# Shaping a minibinder against a Streptomyces AraC family regulator

The target is an AraC family transcriptional regulator from Streptomyces, and the sequence used here may represent just one domain of it.

Target sequence: MTLLTQSTTLARPSHRLVEIYDSDAYRTDSTAVAAAERNVVGSNGYHLYLFSLQSDLEVEVTVRVWDEPQPSPGEAEDFTEVSLESESGILVIGQFAFGPAAEMSLPRPGVYEGHVSWTGRIAAAEYYEHALRQIEDDWSTARIRQLWHDNPQPEQYTLDLWYVRESEPADDEVD

Its binding site combines loops, strands and helices, and faces a three-helix minibinder of 75 residues.

Starting binder sequence: SIRRVRLLAIEQMIEAAKKVGFLRNPRNQLDYLKEFEKEVKKMMTEEDYEKFGPEFDDLMEELKELLEEKIKEAQ

On one side of the site, target residues L132, I135, I144 and W148 form a nonpolar patch that meets the beginning of the binder's first helix. Further along, that helix passes target R12 and F98. The binder's second helix lies against target H15, Y26, F96 and A97.

Each round mutates the best design so far, called the baseline. All structures and changes in binding described here come from computation, not from measurement.

## The middle of helix 1 and the face of helix 2

Round 1 combines L8A, Q12E and N28H, and predicted binding stays about the same. Binder Q12 hydrogen bonds to target R12, whereas the new glutamate forms salt bridges with target R12 and R145. Meanwhile, alanine at binder position 8 no longer reaches target I144, and the histidine trades a hydrogen bond to the backbone of target Y26 for bonds to the backbone of D24 and A25. Gains and losses may cancel, and the baseline stands.

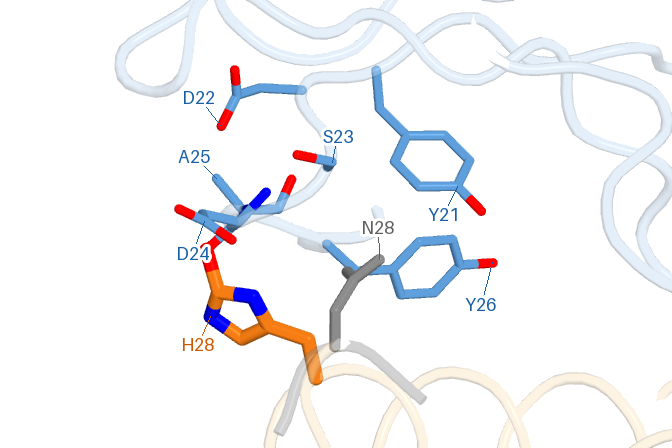
Binder mutation N28H near target D24, A25 and Y26, with the old side chain gray, the new one orange and target residues blue. Each close-up shows one of several predicted models, with close polar atoms joined by dashes; the discussion ignores those that don't recur across predictions.

Round 2 pairs Q12D with Y32F and is computed to be roughly neutral. Aspartate also reaches target R12 and R145. Phenylalanine stays against target Y26 and F96 but, lacking the tyrosine hydroxyl, gives up a hydrogen bond to the F96 backbone. That loss could offset the new charge pairing. Neither mutation is kept.

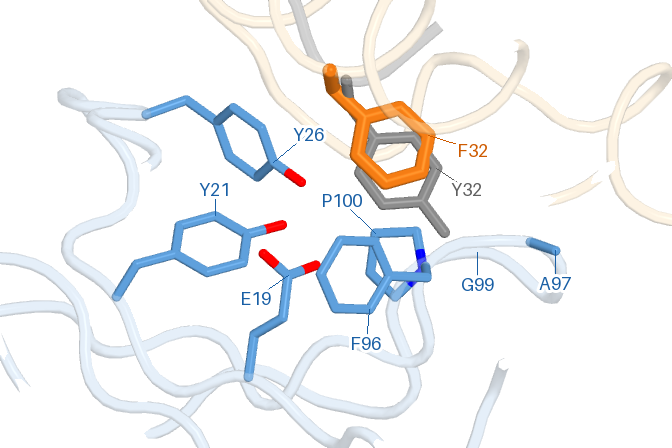
Binder mutation Y32F among target Y21, Y26, F96 and A97.

In round 3, Q12E with E35D is predicted to strengthen binding. Binder E12 again forms salt bridges with target R12 and R145, while the shorter acid at binder position 35 keeps contact with target F96 and leaves T28. Charge pairing plausibly pays off now that binder L8, N28 and Y32 are intact, although the two mutations cannot be credited separately. Both enter the baseline.

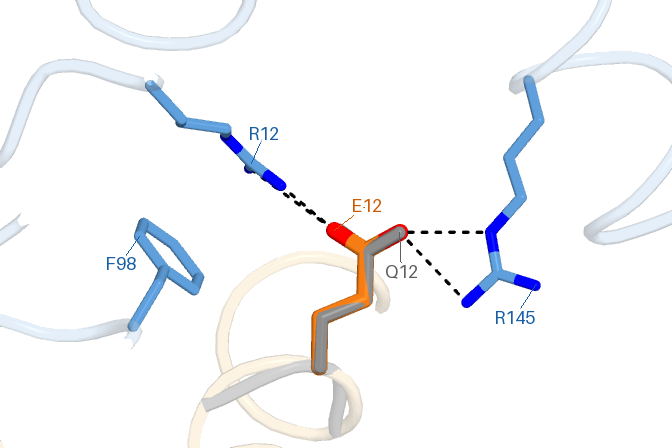
Binder mutation Q12E beside target R12, F98 and R145.

## The beginning of helix 1 and the nonpolar patch

Round 4 makes R4Q, and the design is predicted to bind more weakly. The binder's arginine lies along target I135, E136, D137 and I144 and hydrogen bonds to the backbone of W139. Glutamine preserves that bond but otherwise rests only against D137. It probably covers too little of a surface whose nonpolar and acidic groups suit a long, positive side chain. The baseline keeps R4.

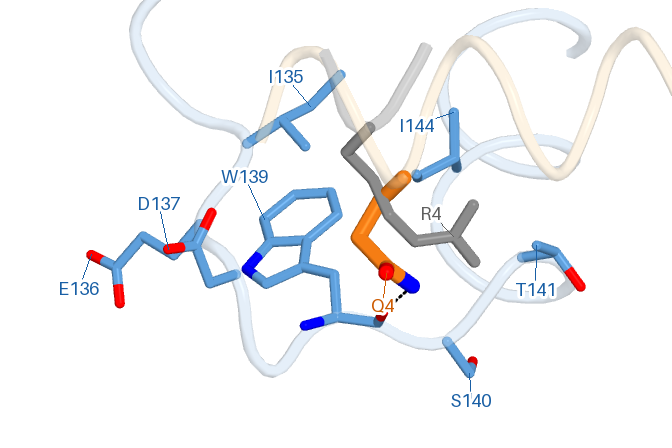
Binder mutation R4Q with target I135, E136, D137, W139 and I144.

V5L, in round 5, is expected to hurt. Binder V5 nestles among target L132, I135 and W148, and leucine retains only I135 and W148. Nearby, binder S1 loses a backbone hydrogen bond to target L132, and binder R4 slips off target I135. The larger, differently branched side chain seems to push this end of the helix out of place, so valine stays.

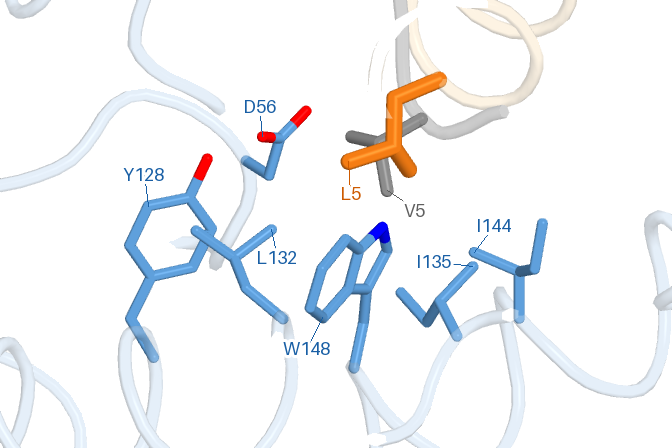
Binder mutation V5L among target L132, I135, I144 and W148.

## Around the edges of the interface

Round 6 introduces A9E, with little predicted effect. Binder A9 only grazes target R12, D56 and F98. Glutamate reaches D56, but this brings like charges together, and the repulsion may cancel the value of the added contact. It is not adopted.

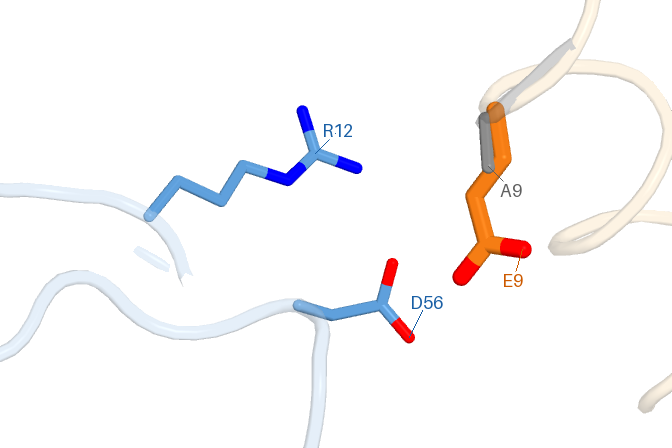
Binder mutation A9E near target R12 and D56.

Round 7 tries N25D and K72R, which leave computed binding essentially unchanged. Neither binder position, in helix 2 and helix 3 respectively, holds a steady contact with the target before or after mutation. The baseline remains the same.

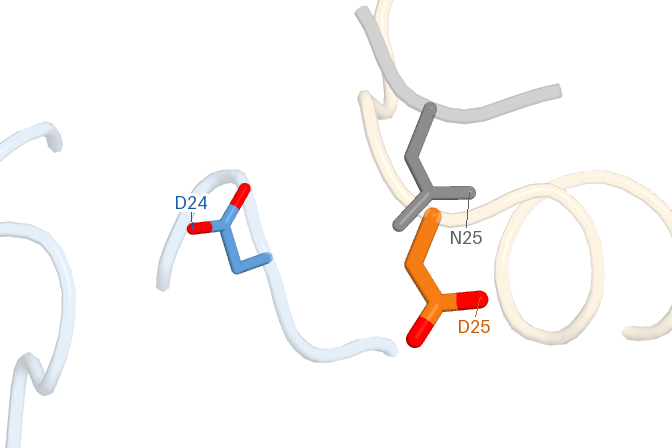
Binder mutation N25D shown with target D24.

Together, R4H, R24D and D35F in round 8 are expected neither to help nor to hurt. Histidine hydrogen bonds to the backbone of target D137 and W139 but lacks arginine's reach to I135 and I144. Binder position 24 loses its salt bridge with target E103. In exchange, binder F35 spreads over target T28, V33, Y49 and F96, and this wider packing may compensate. None of these is carried forward.

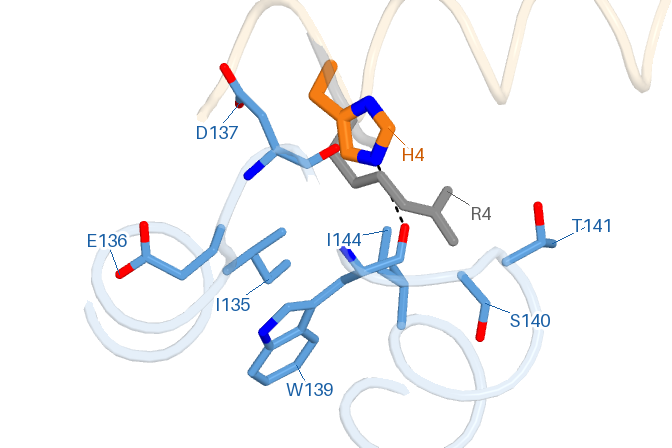
Binder mutation R4H beside target I135, D137, W139 and I144.

## Along the flanks of helix 1

Round 9 tests E11L, which is computed to be unfavorable. Binder E11 only brushes target T141, and the leucine variant has no reliably modelled pose. So light a contact does not explain the loss, although a polar side chain may suit this edge better. Glutamate is retained.

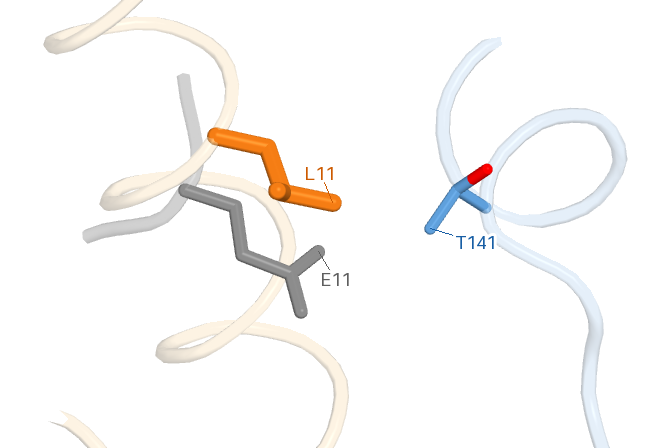
Binder mutation E11L next to target T141.

With R4L and A9R, the round 10 design is predicted to bind about as tightly as the baseline. Leucine touches target D137, W139 and I144 but cannot make arginine's side-chain hydrogen bond. Binder R9 gains a salt bridge with target D56 and a hydrogen bond to Y128, at the price of approaching the positive target R12. These effects may balance, and the pair is set aside.

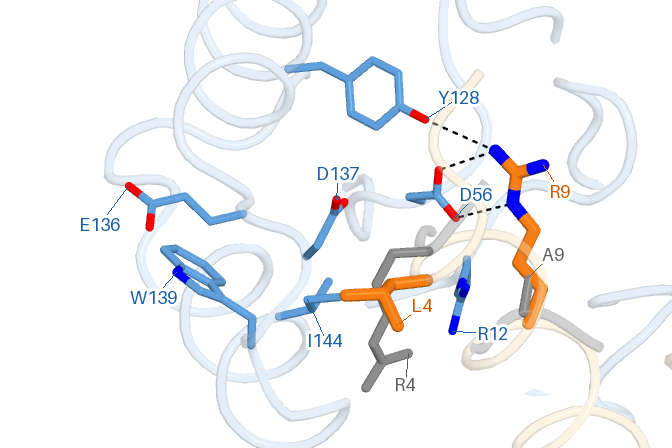
Binder mutations R4L and A9R with target R12, D56, Y128, D137, W139 and I144.

Round 11 combines R4I, A9F and D35S, and is predicted to weaken binding greatly. The variant cannot be placed on the target with confidence, so its contacts offer no explanation. The mutations remove the binder arginine lying along target I135 to D137, put a bulky ring where alanine sat near target F98, and replace the aspartate beside target F96. Any of these could contribute, and all are discarded.

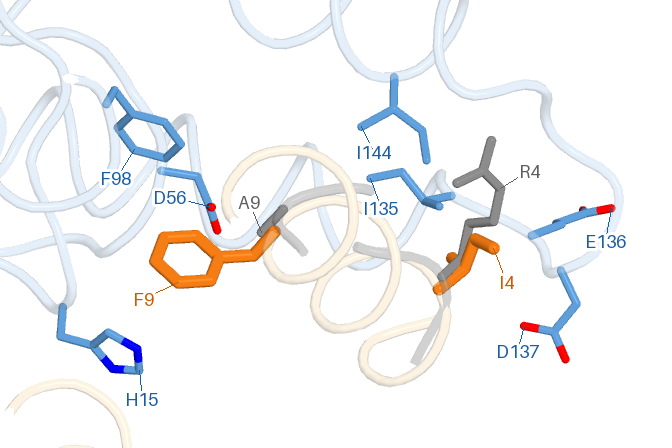
Binder mutations R4I and A9F with target D56, F98, I135, D137 and I144.

## The connecting loop and the surface around target Y26

Round 12 makes F22G, and the design is predicted to bind much more tightly. Binder F22, in the loop between helices 1 and 2, has no steady target contact, and glycine only skims target S23, V92, P100 and E103. The gains appear elsewhere: binder A9 meets target F98, binder K19 meets target P100, and the backbone of binder G21 hydrogen bonds to target Y21. Binder S1 and R4 give up some contacts.

Glycine removes bulk and permits backbone angles that other residues disfavor, so it probably lets the loop settle closer to the target. A residue can therefore matter without touching the target itself. F22G joins the baseline.

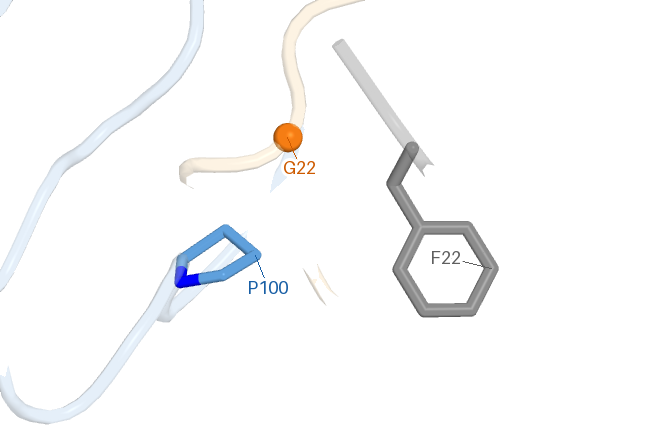
Binder mutation F22G near target P100, with the old binder laid onto the new pose.

A9M, K19R and D35L, in round 13, are computed to be strongly unfavorable. Methionine touches target F98 just as alanine does, and binder position 19 moves from target P100 to G99 and the backbone of F98. In the current baseline, binder D35 hydrogen bonds to target Y26, whereas leucine keeps only the contact with F96. The salt bridge between binder R24 and target E103 also disappears. Losing these polar contacts is a plausible cause, but no single mutation can be blamed, and all are dropped.

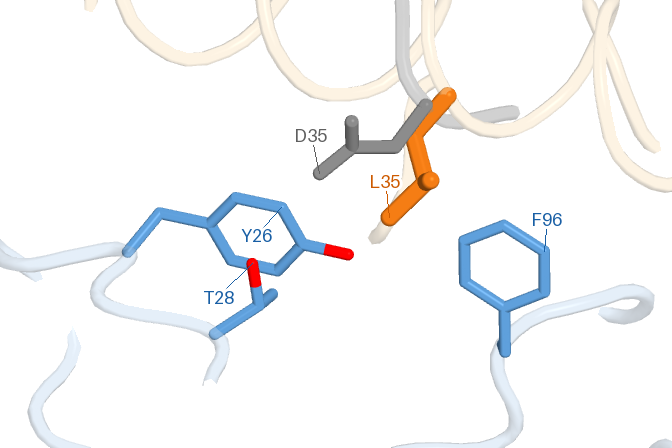
Binder mutation D35L beside target Y26, T28 and F96.

Round 14 makes D35A alone, which is expected to hurt severely. Alanine loses the hydrogen bond to target Y26 and the contact with F96. Binder R24 also parts from target S23, and binder N28 from target A25, suggesting that aspartate helps hold helix 2 in this pose. It need not be the only solution, since phenylalanine, with its broader packing, is tolerated in the round 8 combination on an earlier baseline. D35 stays.

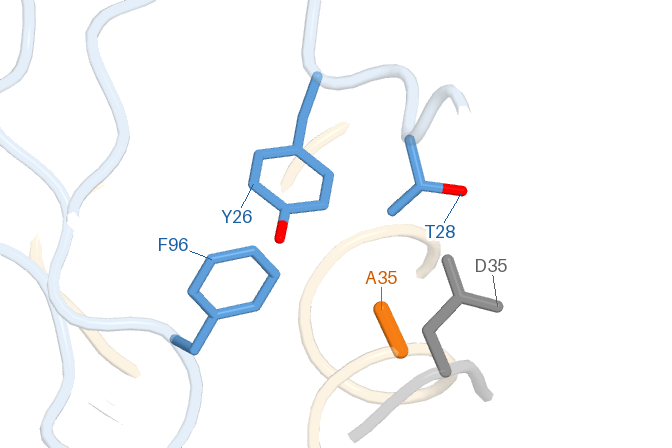
Binder mutation D35A with target Y26, T28 and F96.

Round 15 brings together A9T, P26L and D31G, and is predicted to strengthen binding. Threonine exchanges alanine's contact with target F98 for a hydrogen bond to target R12. Binder position 26 has no steady contact in either form, and binder position 31 loses its contact with target Y26.

The pose also shifts. Binder S1 and R4 gain contact with target D137, and binder I2 with target L132. In return, binder E12 lets go of target R145, and binder K19 and G21 lose their contacts with target P100 and Y21. The benefit may come from the new hydrogen bond, from a reshaped helix 2, or from both. All three mutations enter the baseline.

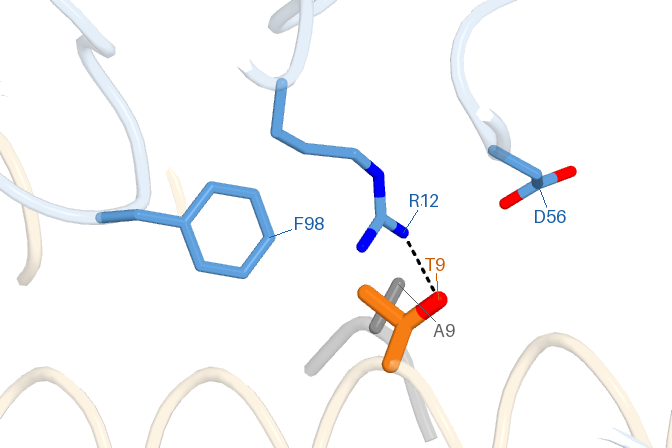
Binder mutation A9T near target R12, D56 and F98.

In round 16, R24V makes little difference to predicted binding. In the shifted pose, binder R24 leans on target Y26 and has no salt bridge to lose. Valine supplies similar contact, and binder N28 also settles against Y26. The charge appears dispensable here, and the baseline is unchanged.

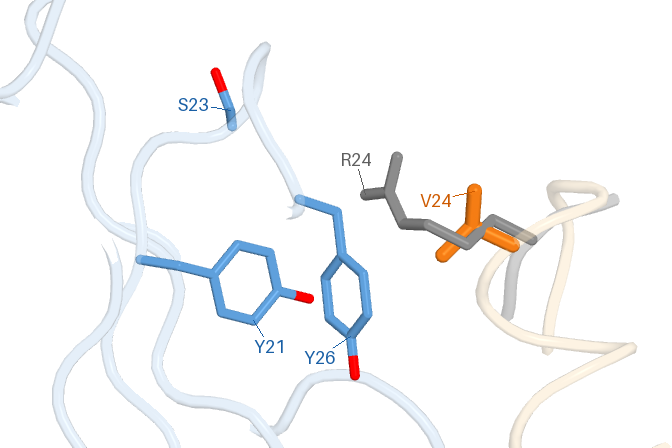
Binder mutation R24V beside target Y21, S23 and Y26.

## The interface as a whole

The best design is the one from round 15. It carries A9T, Q12E, F22G, P26L, D31G and E35D, and is predicted to bind much more tightly than the starting design, with a confidently modelled interface.

Final binder sequence: SIRRVRLLTIEEMIEAAKKVGGLRNLRNQLGYLKDFEKEVKKMMTEEDYEKFGPEFDDLMEELKELLEEKIKEAQ

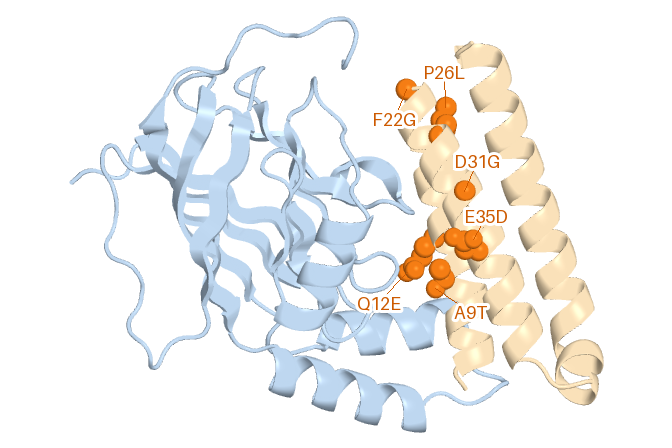
The final complex, with the target pale blue, the binder pale orange and side chains that differ from the start as orange spheres.

Along helix 1, the predictions favor snug nonpolar contacts bordered by complementary charges. Binder V5 sits against target W148, binder L8 against target T141, I144 and R145, and binder M13 and A16 against target F98. Acids at binder positions 12 and 15 pair with target R12 and R145 respectively, and binder R6 pairs with target D56. Hydrogen bonds link binder S1 to target I135 and D137, binder R4 to the target W139 backbone, binder T9 to target R12, and binder E11 to target T141. Several of these roles rest on the modelled structure alone, without a mutation that isolates them.

Beyond that helix, the predictions favor glycine at binder position 22, the clearest single gain. On helix 2, binder N28 and Q29 offer hydrogen bonds to target Y26 and the A97 backbone, while the aromatic binder Y32 covers target H15, F96 and A97. Aspartate is the best-supported choice at binder position 35, although that evidence predates the pose shift and it is not among the final contacts.

The predictions argue against glutamine at binder position 4, leucine at 5 or 11, and alanine at 35, each unfavorable on its own. Large nonpolar residues at binder position 9 also deserve caution, though they appear only alongside other mutations.